Nanobody mutations against a helix-turn-helix transcriptional regulator

The target is a helix-turn-helix transcriptional regulator from an Actinomycetes bacterium, or possibly one domain of it.

Target sequence: MVQYSTTVDRAFAALADPTRRAVLERLGSGSATISELAEPFGMSLTGMKKHIRLLEEARLVTTEKVGRVRRCMLAPYAFKGISTWLQRLDRFAHVVEQTKGDR

Starting nanobody (VHH), 121 residues: QVQLQESGGGLVQAGGSLRLSCAASRSIIGVLRMNWYRQPPGMQRELVATIAIFGSTKYADSVKGRFTISRDRARNTVYLQMNSLKPEDTGVYYCNAVVYDDDTGETEDYWGQGTQVTVSS

This is the structural model for those sequences.
């Protein structure tokens, strides 16, 4: 529980940022370099590297050096975990709305 | 293994509204995005709307402001609310799920069988 909670806390912290969420959605369509990820946001390479580091620490992204560039890709099982969590949150929210009955 | 089934199509007069539903047979784990496509008579299938895993949406220019994609994860269902319908919106509407395979790093597409929408003048 404690180790699982720590890993989950890092994932939630990483997902709290809309830029990092958009990066994850983009990486679902294929790997990308830091430059390719930064360009749509008008962000510096340094700024995007910081986001990528946070995503790596949360085990949502891995990077690999290919020649002189570093390519970013989704980590193993990243989206399966996120999908499961999102399903549970939506189910909980739905039950709470029905239980209220006052709306 | 996952089956998608569209419903809600039909005949409607121009200016009317329809709500399409796409029900999945089970929770779809690893879904990157859900899409609605349409195929007008005698034309190629075209993307209409997308909803991504974290809720961001995109729309074809021809439907912006008139169509809204939404999702109910608890019911494994995606919706397309279509307002201010025009004859050119006529076609077969398909639901599509793009699923990421963590093991291969590739995506896989699941398609429904389609539902007919006909907008008369």
């Amino acid at each position: 529980m404690v180790q699982y909670s720590t890993t989950v806390d890092r994932a939630f912290a990483a997902l709290a940022d809309p830029t990092r969420r958009a990066v994850l959605e983009r990486l679902g369509s294929g790997s990308a370099t830091i430059s390719e990820l930064a360009e749509p946001f008008g962000m510096s390479l340094t700024g995007m590297k910081k986001h990528i580091r946070l995503l790596e620490e949360a085990r949502l992204v891995t990077t690999e050096k290919v020649g002189r560039v570093r390519r970013c890709m989704l980590a193993p099982y990243a989206f399966k975990g996120i999908s499961t969590w999102l399903q549970r949150l939506d189910r909980f929210a739905h039950v709470v709305e029905q239980t209220k009955g006052d709306r | 293994q996952v089956q998608l089934q569209e419903s809600g199509g039909g005949l409607v007069q121009a200016g009317g509204s329809l709500r399409l539903s796409c029900a999945a047979s089970r929770s779809i784990i690893g879904v990157l995005r859900m899409n609605w496509y349409r195929q007008p008579p005698g034309m190629q299938r075209e993307l209409v709307a997308t909803i991504a895993i974290f809720g961001s949406t995109k729309y074809a220019d021809s439907v912006k402001g008139r169509f809204t994609i939404s999702r109910d994860r608890a019911r494994n269902t995606v919706y397309l609310q279509m307002n201010s319908l025009k004859p050119e919106d006529t076609g077969v509407y398909y639901c599509n799920a793009v699923v990421y395979d963590d093991d291969t790093g590739e995506t896989e597409d699941y398609w429904g069988q389609g539902t007919q929408v006909t907008v008369s003048s």

The site on the target comprises helical residues L15, R21, L24, E25, G28 and S29, strand residue L74, the loop from A75 to Y77, and further helical residues A78, F79, K80, S83, Q87 and D90. Numbering runs sequentially along each chain and follows no antibody scheme. All structures and binding outcomes here are computational predictions, with no experimental measurement behind them. Each candidate is made by mutating the incumbent, the best nanobody so far, and is compared with it.

The first candidate is G30N+R33D, in CDR1. The binder's G30 hydrogen-bonds through its backbone to target S83, and its R33 hydrogen-bonds to target S29. The pair is predicted to destabilize the complex and is discarded. No reliable binding mode emerges. A short acid near target E25 may be unfavorable, but either mutation could be responsible.

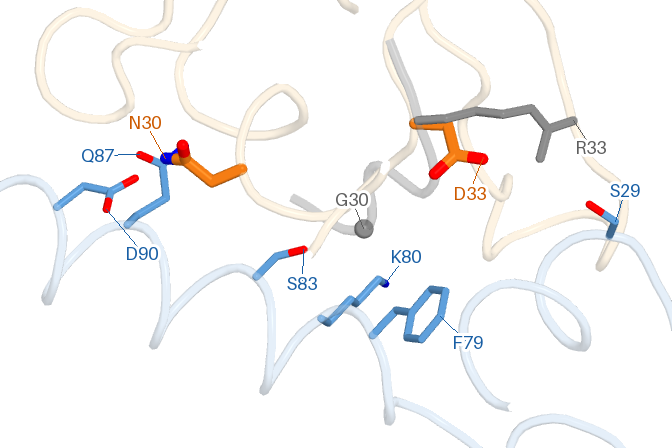
G30N+R33D laid onto the earlier pose near target S29, F79 and S83, with old side chains gray, new ones orange and target residues blue. These views use one predicted model apiece and draw its polar contacts as dashes; the description keeps to bonds found in a majority of the models.

G30S+I53L alters the same glycine together with I53 in CDR2, which rests against target E25 and F79. It scores below the incumbent and is dropped. The model cannot place it with certainty, so the effects of adding a side chain at 30 and moving the branch point at 53 remain unresolved.

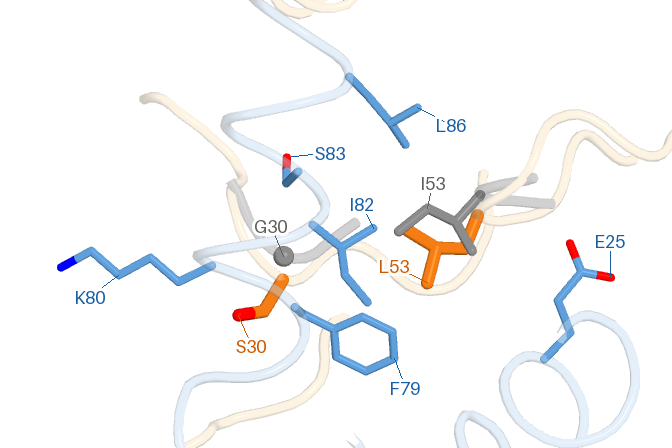
G30S+I53L beside target E25, F79 and S83.

In I29E+F54W, the original CDR1 isoleucine touches target K80. The CDR2 phenylalanine lies among target L15, R21, L24, E25, I82 and L86, and its backbone hydrogen-bonds to E25. This candidate underperforms in silico and is set aside, with no dependable pose. Tryptophan may be too bulky for that pocket, although the new charge at 29 could also matter.

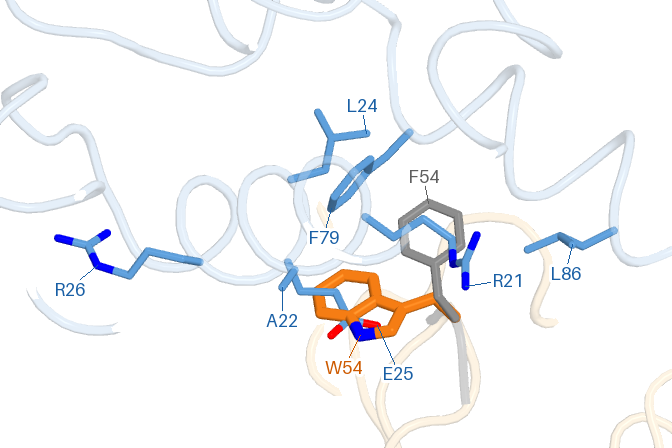
F54W laid onto the earlier pose, among target R21, L24, E25 and L86.

R33I replaces only the arginine that hydrogen-bonds to target S29. By the model, it is less likely to bind, and arginine stays. Its placement is uncertain, but an isoleucine side chain cannot form hydrogen bonds, which suggests that polar reach matters here.

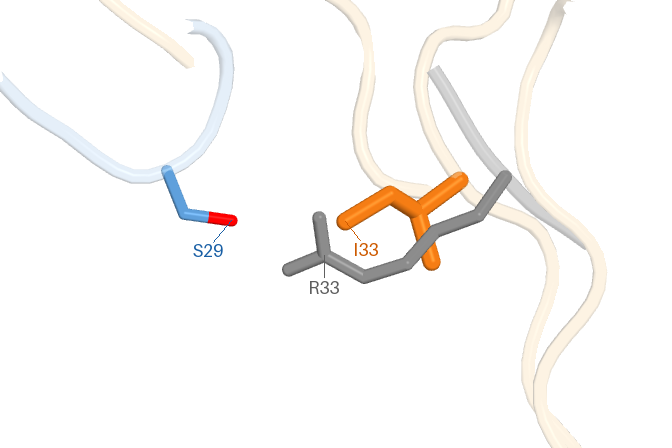
R33I next to target S29.

F54L puts leucine in place of the ring that contacts target L15, L24 and the surrounding helical residues. The modelled interface deteriorates, so the mutation is rejected. No well-defined complex results. Hydrophobicity alone seems insufficient, perhaps because leucine fills less of the pocket.

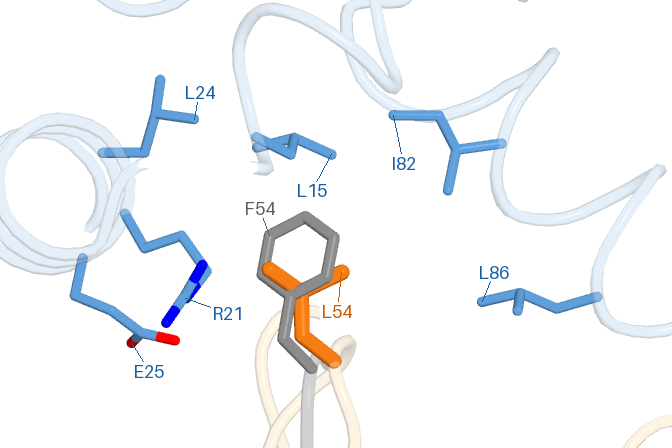
F54L among target L15, R21, L24, E25, I82 and L86.

A52G removes a CDR2 methyl group that sits against target E25. The candidate scores level with the incumbent, which is retained. Glycine only grazes E25, so the methyl contact probably contributes little.

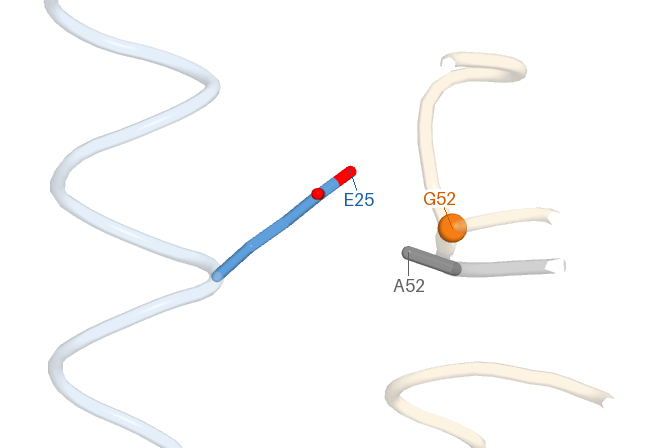
A52G beside target E25.

F54H exchanges the phenyl ring beside target L15 and L24 for an imidazole. It is predicted to destabilize the complex and goes no further. The model finds no convincing arrangement. Histidine is aromatic but smaller and more polar, plausibly a poor match for leucine-lined surroundings.

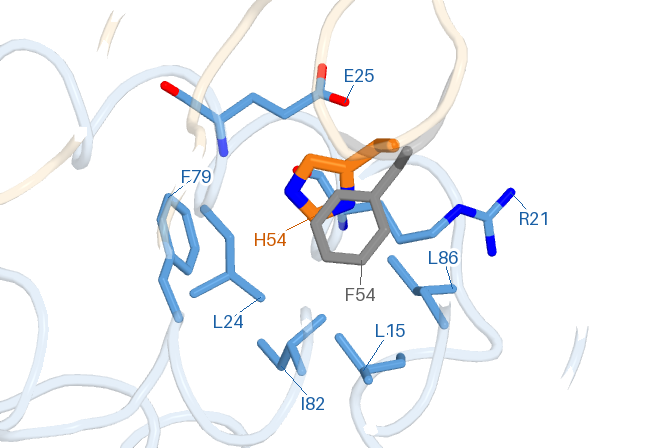
F54H laid onto the earlier pose, with target L15, R21, L24 and E25.

F54P changes both the pocket-filling side chain and the backbone that bonds to target E25. It underperforms in silico, again without a trustworthy pose, and F54 remains. Proline has no amide hydrogen and restricts the loop. Taken together, the variants at 54 suggest a need for phenylalanine's particular size and nonpolar face.

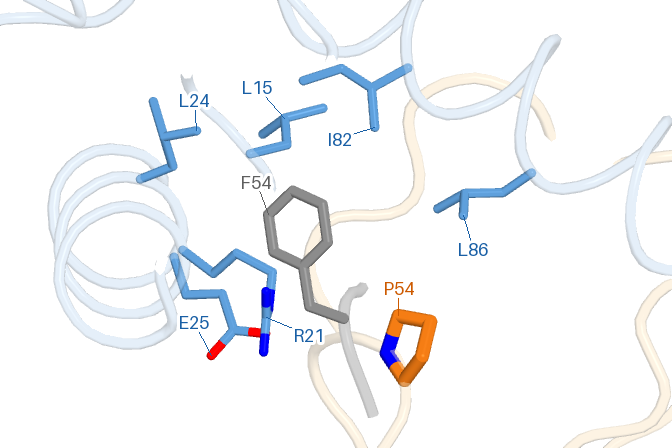
F54P among target L15, R21, L24 and E25.

I29V+L32R alters two CDR1 residues, the isoleucine touching target K80 and a leucine lying against target G28 and F79. The model rates it less likely to bind, and it is discarded. Its contacts cannot be read reliably. A long, charged arginine may suit this nonpolar patch badly, though the pair does not separate that from the shortening at 29.

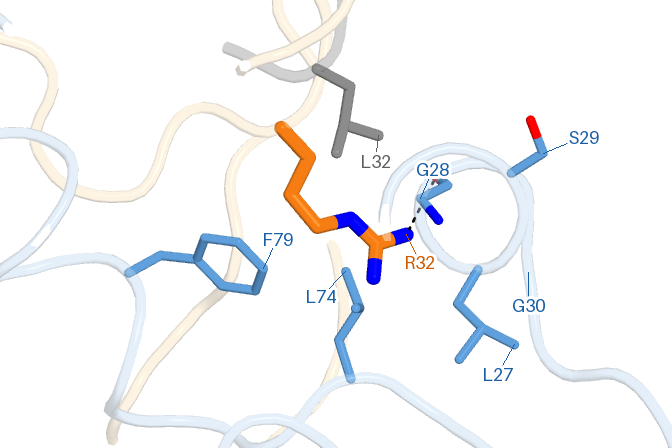
L32R near target G28, L74 and F79.

G30T+D102E combines CDR1 and CDR3 mutations. The binder's G30 has its backbone bond to target S83, while its D102 touches target P76 and Y77 and hydrogen-bonds to the backbone of Y77 and A78. The modelled interface improves, and this candidate becomes the incumbent.

The new T30 rests on target F79, and E102 contacts target Y77, F79 and K80 while bonding to the backbone of A78, F79 and K80. Binder L32 also reaches target L74, and binder R33 gains a bond to the backbone of target G28. Some contacts lapse, including binder F54 with target I82. Glutamate's extra length may help it reach the exposed amides at the start of a helix, a natural site for a carboxylate, and threonine offers a methyl group to the aromatic ring. Neither can be credited alone, but glycine is evidently not required at 30.

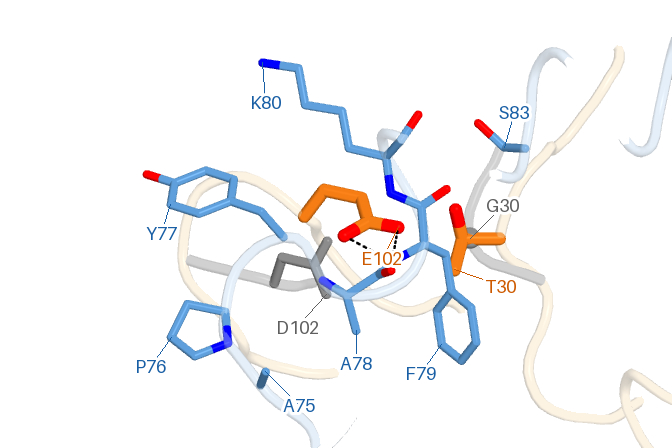
G30T+D102E against target Y77, A78, F79, K80 and S83.

R33H+E102D shortens the arginine that bonds to target S29 and the G28 backbone, along with the glutamate that bonds to the backbone of target A78 through K80. It scores below the incumbent and is not kept. H33 still bonds to target S29 but trades the G28 backbone for that of E25. D102 holds target F79 and K80 but loses Y77 and A78. Reduced reach at either position could explain the result.

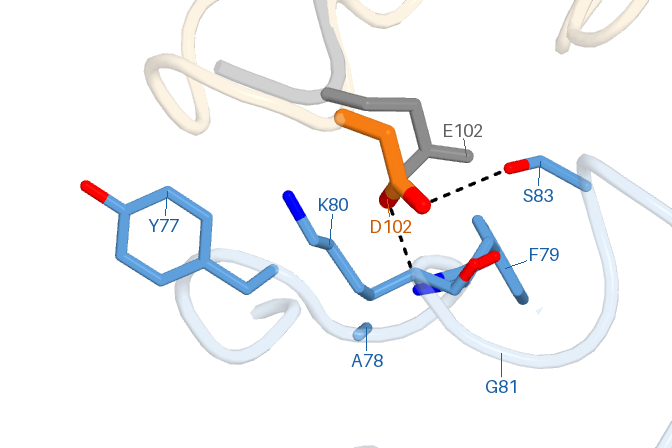
E102D near target Y77 through K80, with the old binder laid onto the new pose.

Y100F removes the hydroxyl from a CDR3 tyrosine that lies against target L74 and F79 and hydrogen-bonds to the backbone of target A75. The mutation is predicted to stabilize the complex and is carried forward. F100 keeps both nonpolar contacts and gives up the hydrogen bond. Binder E102 and D103 gain bonds to target Y77, and framework R73 forms a salt bridge with target D90. The ring appears to be what matters, and losing the hydroxyl may let the loop settle better.

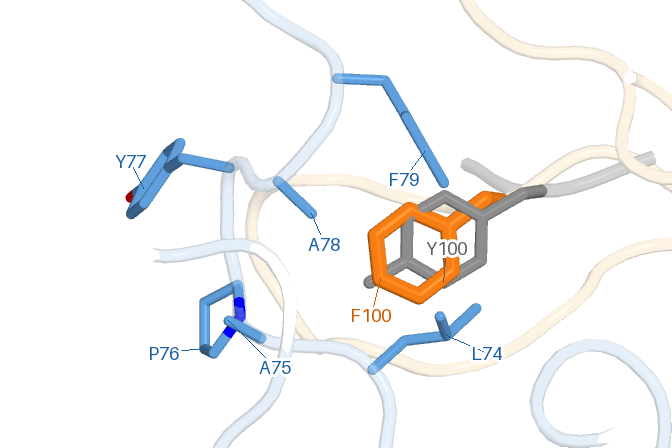
Y100F beside target L74, A75 and F79.

D103V replaces the CDR3 aspartate that hydrogen-bonds to target Y77. It outperforms the incumbent in silico and takes its place. V103 lies against Y77 instead, and binder I29 picks up a contact with target S83. A nonpolar group probably suits the tyrosine ring better than a charge that is costly to strip of water.

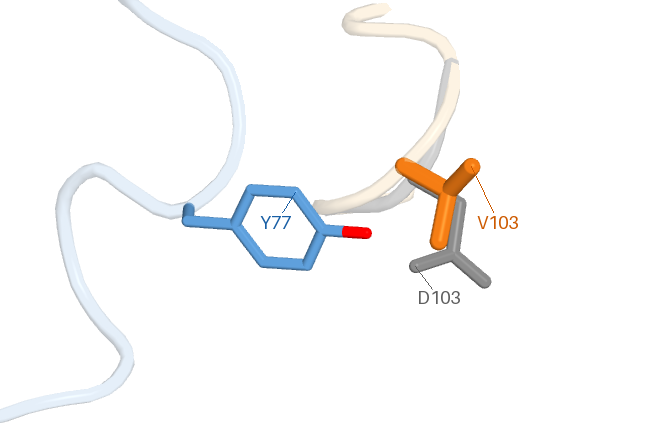
D103V next to target Y77.

M34T+T107G involves a CDR1 methionine with no persistent target contact and a CDR3 threonine that only brushes target G28. By the model, the candidate is more likely to bind, and both mutations are adopted. Neither new residue holds a contact with the target. Binder F100 gains target A78 and binder E102 gains packing against target K80, while binder F54 loses a contact with target F79. The effect may come indirectly through loop shape, but the contacts do not establish a cause.

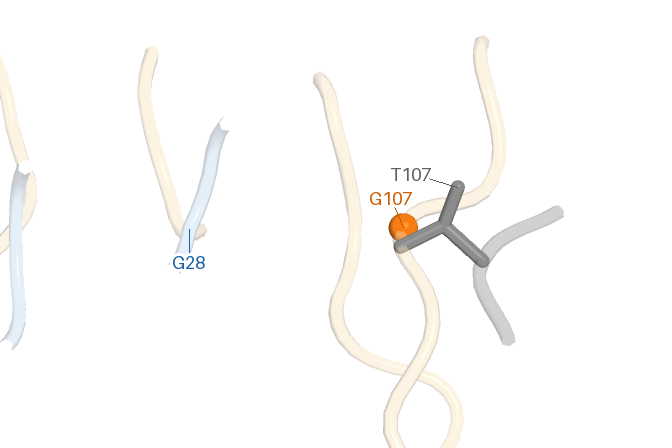
T107G near target G28.

I29V on its own trims an isoleucine that now only skims target S83 and Q87. The predicted interface is essentially as good as before, and the incumbent stands. V29 has no lasting contact, while binder N76 gains a hydrogen bond to target Q87. This tolerance points to L32R as the likelier problem in the earlier pair, although the background has since changed.

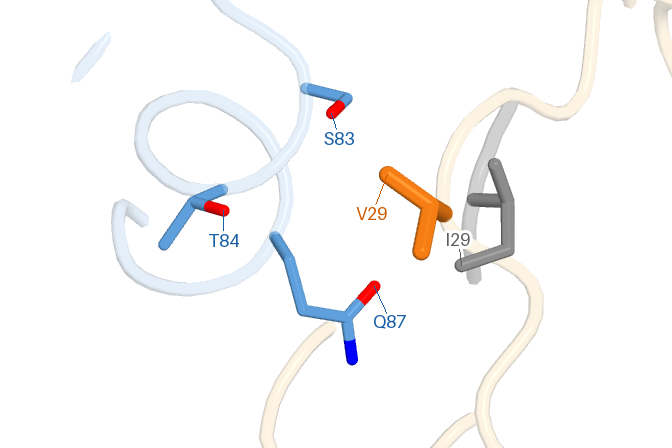
I29V near target S83, T84 and Q87.

F100I substitutes a branched aliphatic side chain for the ring lying across target L74, A78 and F79. The modelled interface deteriorates sharply, and phenylalanine is retained. The nanobody shifts, leaving I100 against target G28 and F79. Binder L32 loses target L74 and meets E25, and binder R33 loses its bond to the backbone of target G28. A flat ring, which tyrosine also provides, probably spans this patch and positions CDR1 in a way isoleucine cannot.

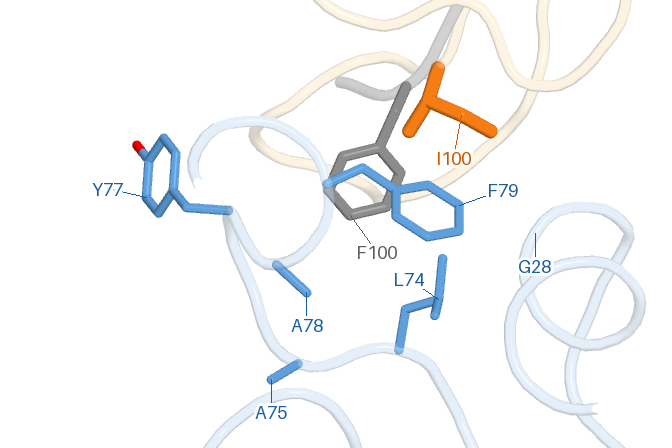
F100I among target G28, L74, A78 and F79.

The best design overall is G30T+M34T+Y100F+D102E+D103V+T107G. It scores far above the starting nanobody, and its interface is predicted with confidence.

Final sequence: QVQLQESGGGLVQAGGSLRLSCAASRSIITVLRTNWYRQPPGMQRELVATIAIFGSTKYADSVKGRFTISRDRARNTVYLQMNSLKPEDTGVYYCNAVVFDEVTGEGEDYWGQGTQVTVSS

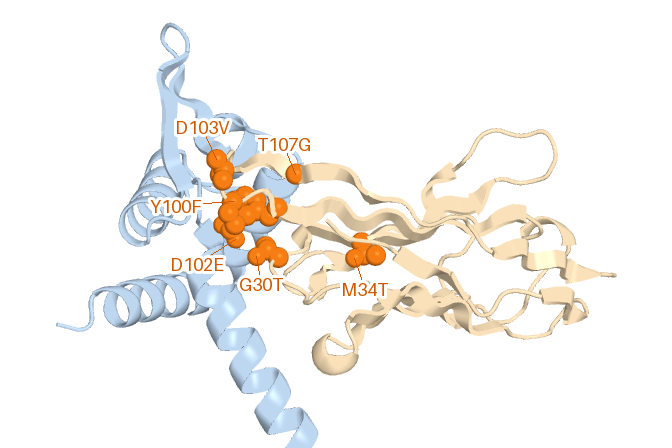
The final complex, with the target pale blue, the binder pale orange and the side chains that differ from the start as orange spheres.

For this target, the predictions favor two phenylalanine anchors in the binder: F54 against target L15, R21, L24 and E25, and F100 across target L74, A78 and F79. They also favor a long polar R33 reaching target G28 and S29, and a nonpolar V103 on target Y77. With support only from paired mutations, they favor binder E102 at the backbone of target Y77, A78 and K80, binder T30 and I53 on target F79, and binder L32 on target G28 and L74. Binder G55 and S56 bond to target E25 and binder R73 touches target D90, though none of these is varied. Positions 29 and 52 of the binder tolerate slightly smaller side chains. The predictions argue against smaller or more polar residues at 54, isoleucine at 33 or 100 and, less certainly, tryptophan at 54 or arginine at 32.